Mutating a minibinder against E. coli thermoresistant gluconokinase

The target was thermoresistant gluconokinase from Escherichia coli, an enzyme that phosphorylates gluconate using ATP. Its binding site was formed mostly by helices and loops, mixing hydrophobic side chains with charged ones and accessible backbone.

Target sequence: STTNHDHHIYVLMGVSGSGKSAVASEVAHQLHAAFLDGDFLHPRRNIEKMASGEPLNDDDRKPWLQALNDAAFAMQRTNKVSLIVCSALKKHYRDLLREGNPNLSFIYLKGDFDVIESRLKARKGHFFKTQMLVTQFETLQEPGADETDVLVVDIDQPLEGVVASTIEVIKKGK

Starting 64-residue minibinder: MKNLSFEEKKAVFDAFVERVLIVYQYAKDGFITGETGEPMLDKLYDEFEEKTGVDADDFLKMIQ

Co-folded model of the target and the binder:
């Protein structure tokens, strides 16, 4: 049969605490969409390095991003809607995911630092978890007007609202 | 060895911070989500408290 050009893949992106995994999982359930957590595509070597406390580098990143790109391609061929979770904080990483995937869009779970930080205050260990958030905001190259394939969803609402908003942007973009 | 001096606790704290910075590197460089990074930090907090008897956030407040 012919390839269906209505198939789409959406990468949920954003900083720590934006709810990427919870939102993606629930949206995929409601839409009967394919779902992939990008952290699961690390090669065994990367997993072992992280478990031993070693920093990762560009040689570790390349095969992981290539696997994500390949998975996005495979998913869009057979699934009407597919969701991938990946922080995708830098434009260069987003560009690597785009290569050869013309039906790929990003869903940016956007929240102000103060909104996300307030969710951490009641947690044990909040100081260093907040500093992890700070480093991610410092790294984030927020999608600009030149990235026309980015759909923005505001996270300053309960989880159920973020899920509903995400579904809405997916359906609207058919 | 639970009766560590302040200087011994500070050395444990410095090692803890070095490990925390590596978890930050994973998240900052996009290798993991923060949802994956949080349990890694929790483990480091637990190890610090086990060695020193003090929560790492509280220790930071004492030395600032």
């Amino acid at each position: 049969s012919t390839t269906n050009h209505d198939h789409h893949i959406y990468v949920l992106m954003g900083v720590s605490g934006s709810g990427k995994s919870a939102v993606a999982s629930e949206v995929a359930h409601q839409l009967h969409a394919a779902f992939l957590d990008g952290d699961f595509l690390h090669p065994r070597r990367n997993i072992e390095k992280m478990a031993s406390g070693e920093p990762l580098n560009d040689d570790d990143r390349k095969p992981w991003l290539q696997a994500l790109n390949d998975a996005a391609f495979a998913m869009q061929r057979t699934n009407k809607v597919s969701l991938i979770v990946c922080s995708a904080l830098k434009k260069h990483y987003r560009d690597l995911l785009r290569e050869g995937n013309p039906n790929l869009s990003f869903i940016y779970l956007k929240g102000d630092f103060d909104v996300i930080e307030s969710r951490l205050k009641a947690r044990k260990g909040h100081f260093f978890k907040t500093q992890m958030l700070v480093t991610q905001f410092e790294t984030l190259q927020e999608p600009g007007a030149d990235e026309t394939d980015v759909l923005v969803v505001d996270i300053d609402q309960p989880l159920e609202g973020v899920v509903a908003s995400t579904i809405e942007v997916i359906k609207k973009g058919k | 060895m639970k009766n560590l001096s302040f200087e011994e606790k500070k050395a444990v704290f410095d090692a803890f911070v070095e490990r925390v910075l590596i978890v930050y590197q994973y998240a900052k460089d996009g290798f993991i989500t923060g949802e994956t990074g949080e349990p890694m930090l929790d483990k480091l907090y637990d190890e610090f408290e086990e060695k020193t008897g003090v929560d790492a956030d509280d220790f930071l407040k004492m030395i600032q």

All structures and outcomes here are computational predictions, and none was checked by experiment. Each design was made from the running best, and its mutations were kept only if it came out ahead.

The first design changed binder Lys28 to Glu in helix 1, where the lysine only grazed target Leu89, Thr135 and Thr139. The change left predicted affinity about the same. Glutamate lay against both threonines and hydrogen bonded to Thr139, but lost packing elsewhere may have offset that gain.

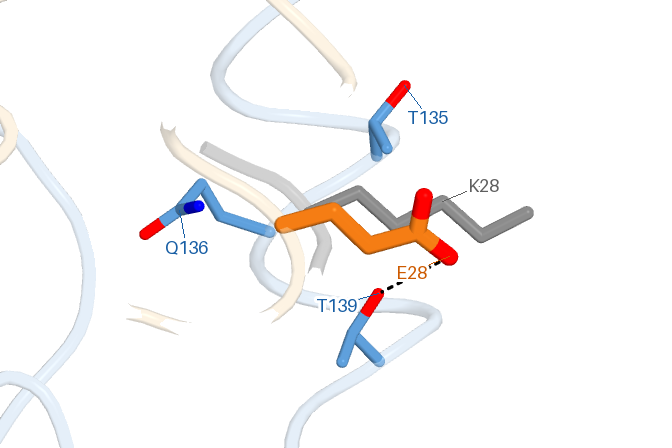
Lys28 to Glu beside target Thr135, Gln136 and Thr139, with the old side chain gray, the new one orange and target residues blue. Throughout, dashed lines are the polar contacts of just the one model drawn; the text counts only contacts that most of the models share.

Binder Val23, in faint contact with target Met132, was changed to Trp. With this mutation introduced, computed affinity held steady. Even the large indole only brushed target Met50 and Met132, suggesting that it found little surface to bury.

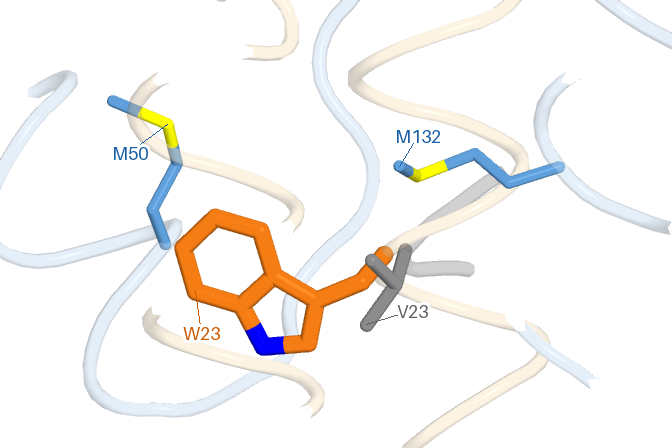
Val23 to Trp, with target Met50 and Met132.

Next came Phe13 to Val in binder helix 1, replacing a ring that rested on target Phe128. Applied to the running best, it was predicted to disfavor binding. Valine made no lasting target contact, and binder Phe16 and Tyr24 also lost interactions with Phe128, so the ring may have helped organize its neighbors.

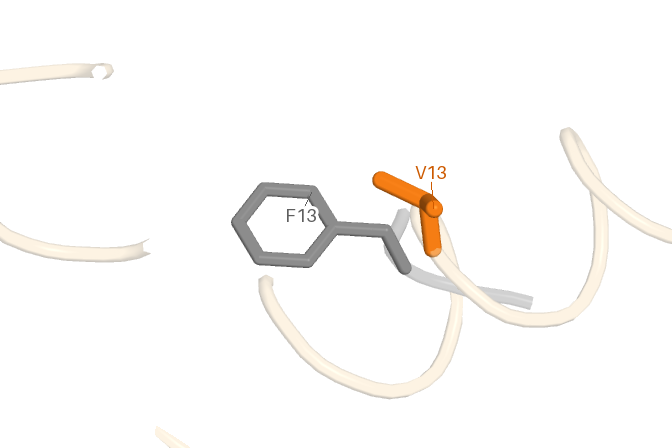
Phe13 to Val, with the old binder laid onto the new pose and no target residue close enough to draw.

Ala11 to Val and Tyr26 to Trp were made together. Binder Ala11 sat clear of the target, while Tyr26 lay against target Met50, Glu54, Pro55 and Leu56 and hydrogen bonded to the Glu54 backbone. This binder was modelled as a comparable hit to the running best. Tryptophan kept that bond and traded Pro55 for target Gly53, and Val11 stayed off the interface. One aromatic apparently stood in for another, though the pairing obscured their separate effects.

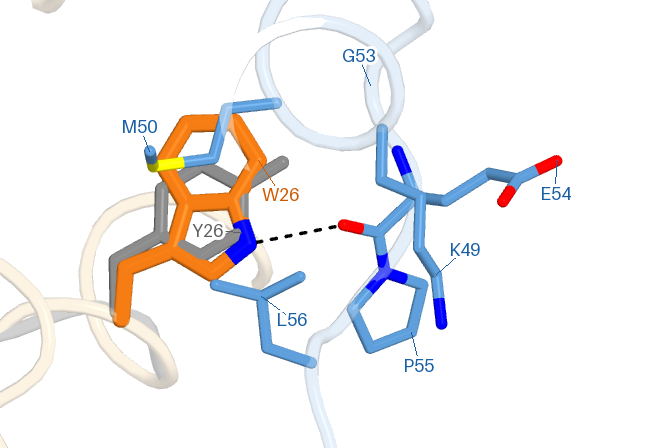
Tyr26 to Trp, with target Met50, Gly53, Glu54, Pro55 and Leu56.

Binder Leu21, a helix 1 residue without a steady target contact, was changed to Glu. The change increased predicted affinity, and this design became the running best. Glutamate had no steady partner either, although the backbone of binder Lys28 gained a hydrogen bond to target Thr139. A charged side chain may have suited the position better, but the contacts did not clearly explain the gain.

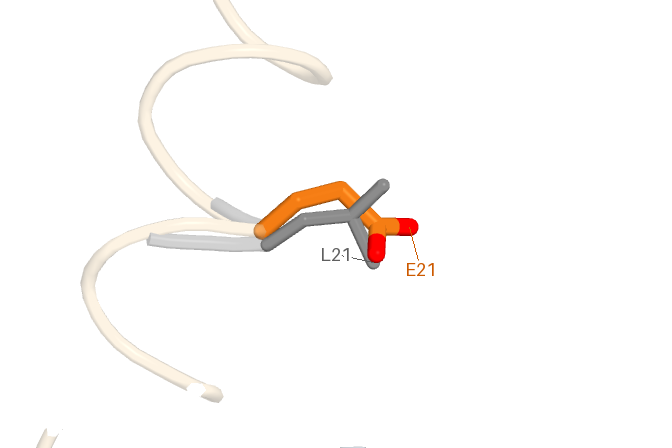
Leu21 to Glu, with no target residue close enough to draw.

Ile22 to Val shortened a binder side chain that sat against target Gly53. With valine introduced, expected affinity stayed level. It still reached Gly53 and also met target Pro55, so the extra carbon of isoleucine seemed dispensable.

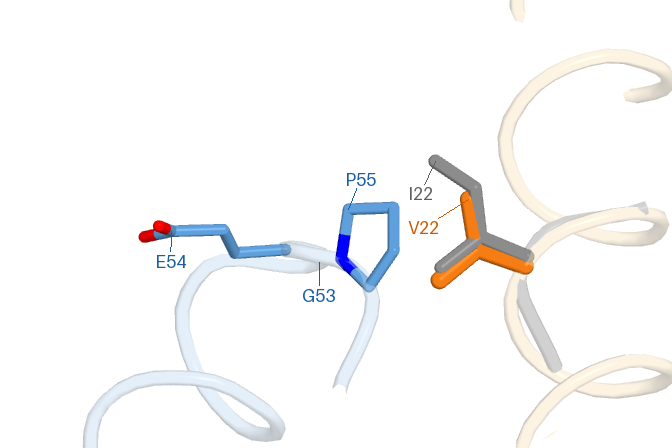
Ile22 to Val, with target Gly53, Glu54 and Pro55.

Binder Ala27, tucked against target Met132 and Gln136, was changed to Leu. On the running best, this disfavored binding in the prediction. Leucine touched the same residues, but binder Val20 and Tyr24 lost their packing against target Phe128. The added bulk probably nudged helix 1 out of its close fit.

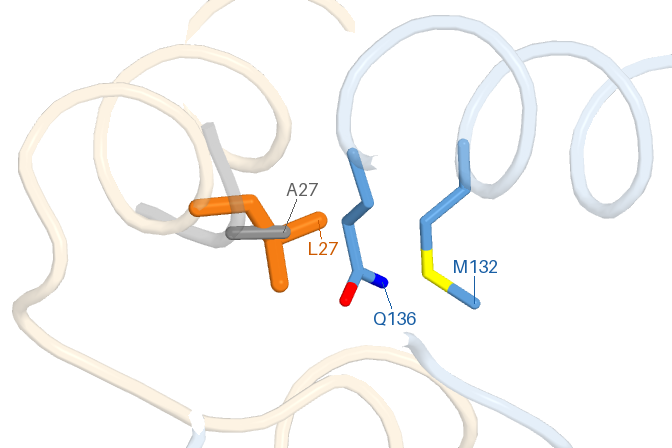
Ala27 to Leu, with target Met132 and Gln136.

Phe16 to Met replaced another binder ring that lay against target Phe128. The prediction made this probably a weaker hit than the running best. Methionine still reached Phe128, but binder Tyr45 lost its hydrogen bond to that residue's backbone, and binder Asp57 let go of target Phe127. A flexible chain may have supported this target loop less well than a flat ring.

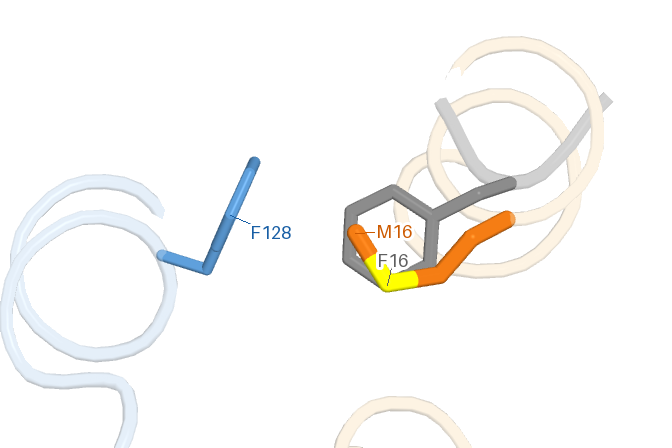
Phe16 to Met, with target Phe128.

Tyr26 to Trp was then made alone, at the binder position covering target Met50 and Glu54 through Leu56. The change decreased predicted affinity. Tryptophan again kept the Glu54 backbone bond and touched Gly53 instead of Pro55. The contacts did not show why it fared worse here than alongside Ala11 to Val in the starting design.

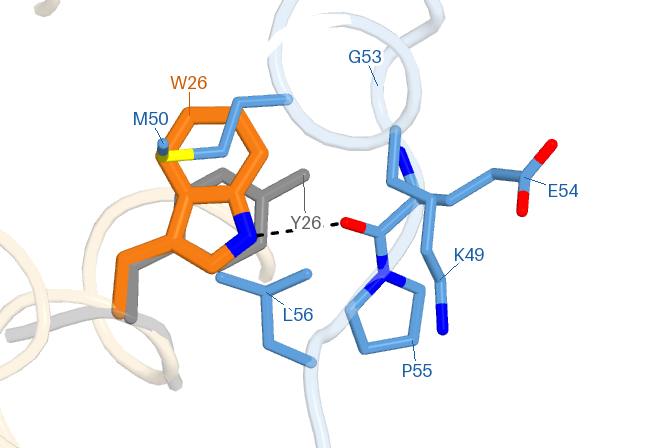
Tyr26 to Trp, with target Lys49, Met50 and Gly53 through Leu56.

Tyr26 to Val put a small branched side chain at the same spot on the binder. With it introduced, computed affinity fell. Valine reached only target Leu56 and lacked the Glu54 backbone bond, so it was likely too short to span the patch.

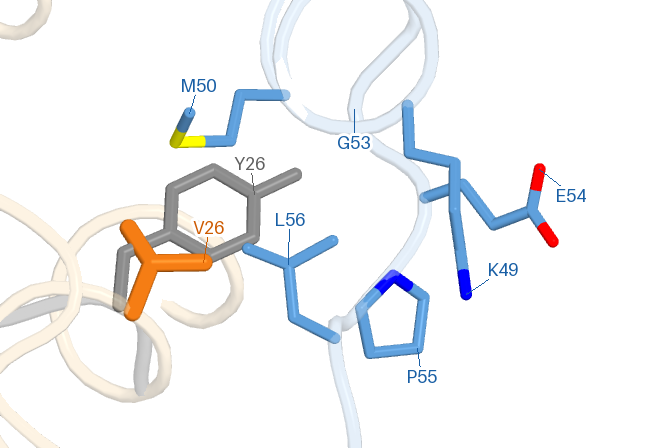
Tyr26 to Val, with target Met50, Glu54, Pro55 and Leu56.

Binder Phe16, the neighbor of target Phe128, was next changed to Val. Applied to the running best, this was predicted to disfavor binding. Valine had no steady target contact, and binder Tyr45 lost its hydrogen bonds to the backbone of target Gly125 and Phe128. Together with the methionine result, this suggested that both reach and ring shape mattered here.

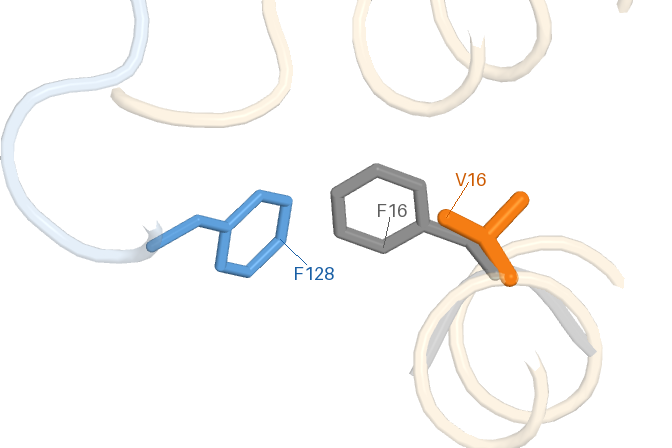
Phe16 to Val, with target Phe128.

Asp42 to Ala and Tyr45 to Phe came together in binder helix 2. Asp42 had formed a salt bridge with target Lys129, while Tyr45 lay against target Gly125 and Phe128 and hydrogen bonded to their backbone. This binder was modelled as a far weaker hit than the running best. Alanine lost the salt bridge, and phenylalanine kept the packing and added target Lys124 but lacked the bonding hydroxyl. Losing polar anchors was the likely cause, though neither mutation could be blamed individually.

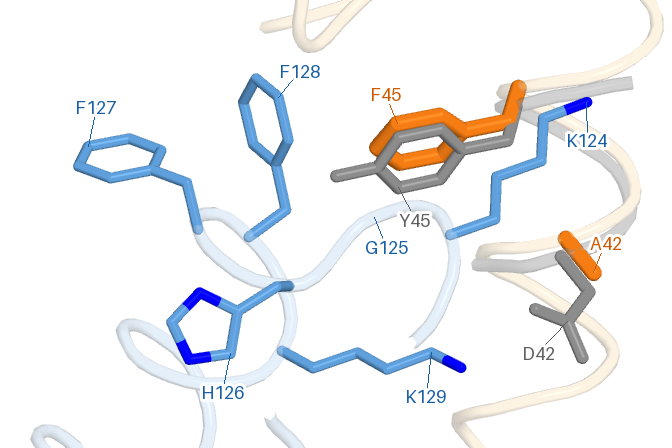
Asp42 to Ala and Tyr45 to Phe, with target Lys124 through Lys129.

Tyr26 to Leu placed an aliphatic chain where the binder's ring had met target Met50 and Glu54 through Leu56. The change lowered expected affinity. Leucine held Met50 and Leu56 but gave up Glu54 and Pro55, backbone bond included. Hydrophobic contact alone apparently could not replace a ring that also donated a hydrogen bond.

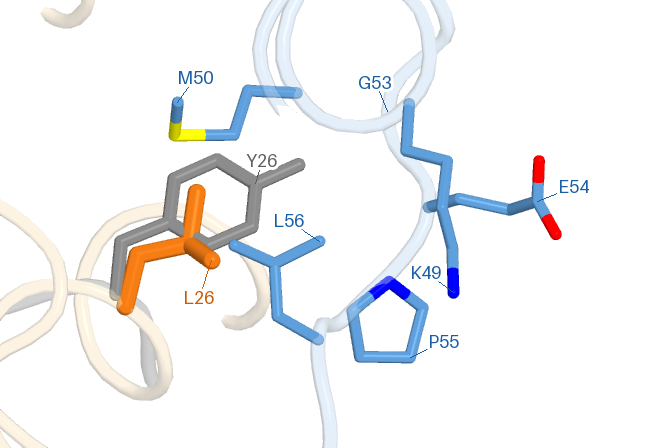
Tyr26 to Leu, with target Met50, Glu54, Pro55 and Leu56.

Binder Tyr24 was changed to Val. The tyrosine had touched target Phe128, Gln131 and Met132 and hydrogen bonded to the Phe128 backbone. With valine introduced, predicted affinity rose, and the mutation joined Glu21 in the running best. Valine sat against target Met132 and Thr135 without that bond, and binder Phe13 came away from Phe128. A compact side chain may have seated the helix well enough to outweigh those losses.

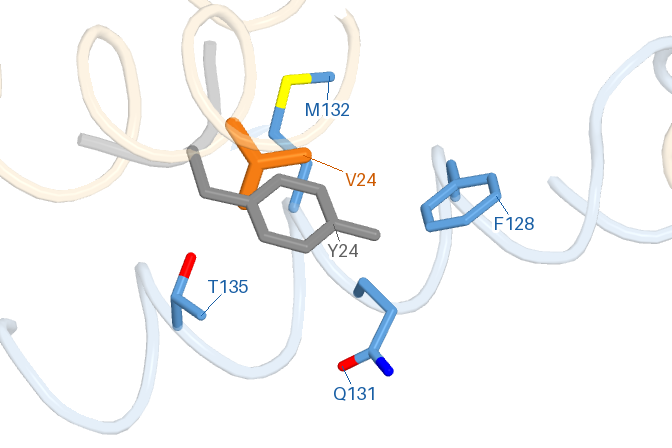
Tyr24 to Val, with target Phe128, Gln131, Met132 and Thr135.

Arg19 to Lys kept the positive charge on a binder residue that touched target Gly53. On the running best, it was computed to be binding-neutral. Lysine made no lasting target contact, which suggested that the arginine's had contributed little.

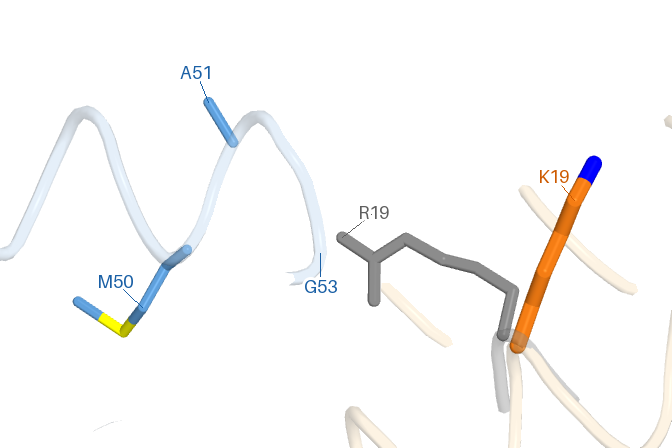
Arg19 to Lys, with target Met50, Ala51 and Gly53.

In the binder loop, Thr33 to Ser altered a residue that leaned on target Lys20 and hydrogen bonded to target Asp39 through both backbone and side chain. This binder was a comparable hit to the running best in the prediction. Serine lost the Lys20 packing but kept the Asp39 bonds, so threonine's methyl group appeared unnecessary.

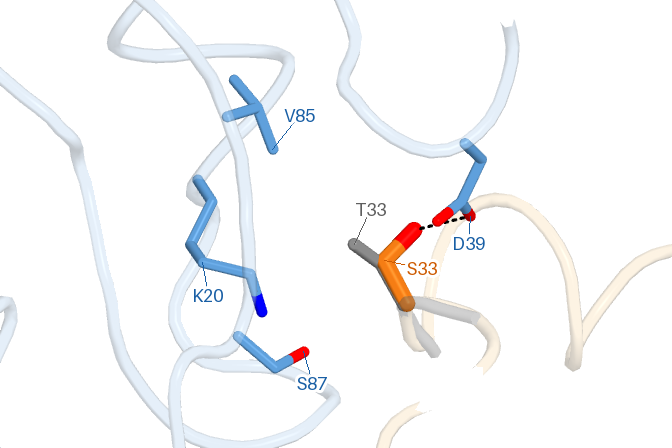
Thr33 to Ser, with target Lys20, Asp39, Val85 and Ser87.

Binder Gly34, at the start of helix 2 and just within reach of target Ser16 and Met132, was changed to Val. The change greatly decreased predicted affinity. Valine pressed against both and made a backbone hydrogen bond to Ser16, but binder Thr33 lost its packing on target Lys20, and binder Glu35 lost its salt bridge to that lysine. The junction may have needed glycine's small size or backbone freedom.

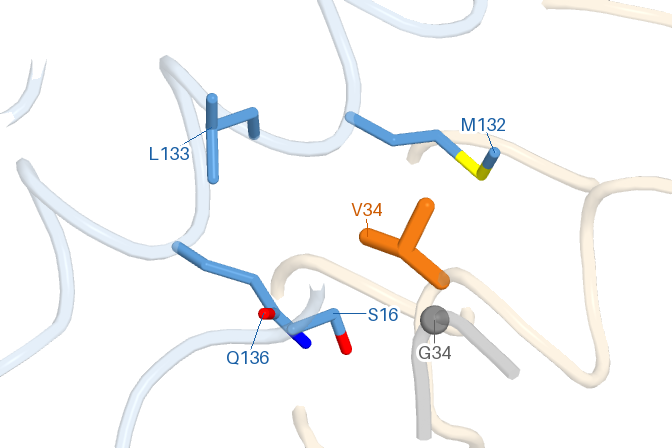
Gly34 to Val, with target Ser16, Met132, Leu133 and Gln136.

Asp14 to Glu and Val20 to Ala were paired in binder helix 1. Asp14 had no steady target partner, and Val20 touched target Phe128. With both introduced, computed affinity rose, and both entered the running best. Glu14 stayed off the interface and Ala20 still met Phe128, while binder Val17 now reached that ring too and binder Val24 reached target Gln131. Alanine may have let the helix settle closer, but neither mutation was tested alone.

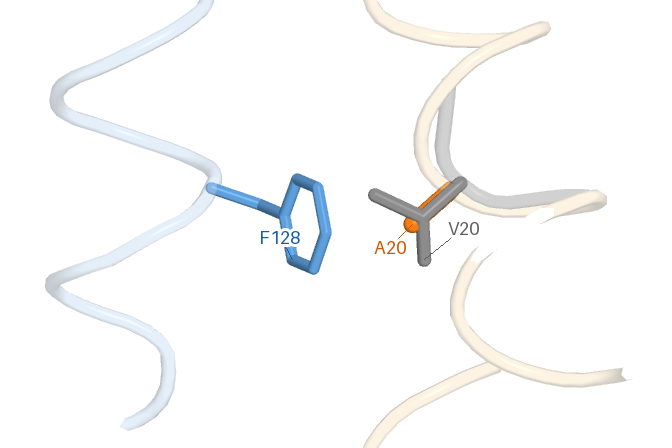
Val20 to Ala, with target Phe128.

Tyr26 to Trp was tried on this background, where the binder's tyrosine touched target Met50, Glu54 and Leu56 and bonded to the Glu54 backbone. Applied to the running best, it was predicted to be binding-neutral, so tyrosine stayed. Tryptophan kept the bond and lay against target Met50, Gly53 and Leu56. It seemed a passable substitute in some backgrounds, without ever offering an advantage.

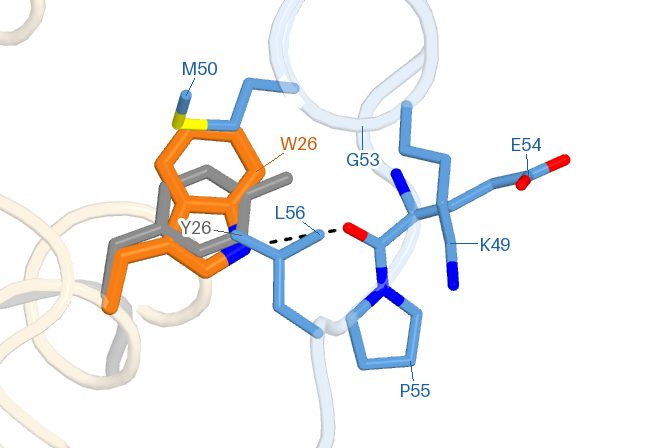
Tyr26 to Trp, with target Met50, Gly53, Glu54 and Leu56.

The best design overall carried Asp14 to Glu, Val20 to Ala, Leu21 to Glu and Tyr24 to Val. It was predicted to bind far better than the starting design, with a confidently modelled interface in which binder Glu21 also touched target Phe128.

Final sequence: MKNLSFEEKKAVFEAFVERAEIVVQYAKDGFITGETGEPMLDKLYDEFEEKTGVDADDFLKMIQ

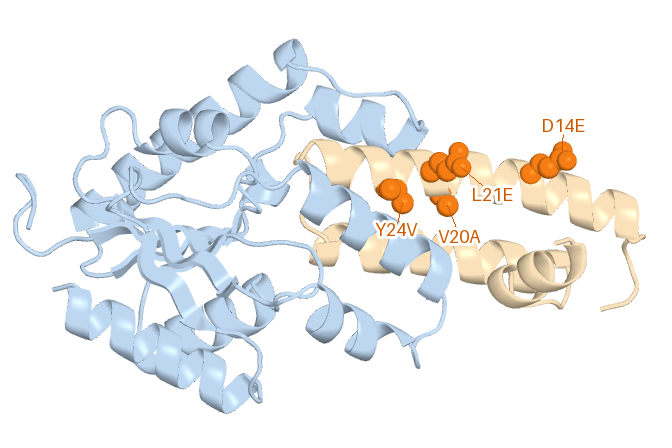
The whole final complex, with the target pale blue, the binder pale orange and side chains that differ from the start as orange spheres.

Taken together, the predictions favored a binder that cradled target Phe128, with an aromatic ring at binder position 16 and compact residues farther along helix 1: Val24, Ala27 and, as part of a pair, Ala20. Binder position 26 did best with an aromatic hydrogen bond donor facing the target Glu54 backbone, and tyrosine was the safest choice. In helix 2, they favored keeping binder Asp42 and Tyr45 together, an acid for target Lys129 and a hydroxyl-bearing ring for the adjacent backbone. In the binder loop, either Thr or Ser at 33 served target Asp39, while Phe31 sat among target His42, Leu56, Arg61 and Trp64 but was never varied.

The changes to avoid, according to the predictions, were added bulk at binder Ala27 or Gly34, valine in place of Phe13 or Phe16, aliphatic residues at 26, and stripping the polar groups from 42 and 45 together.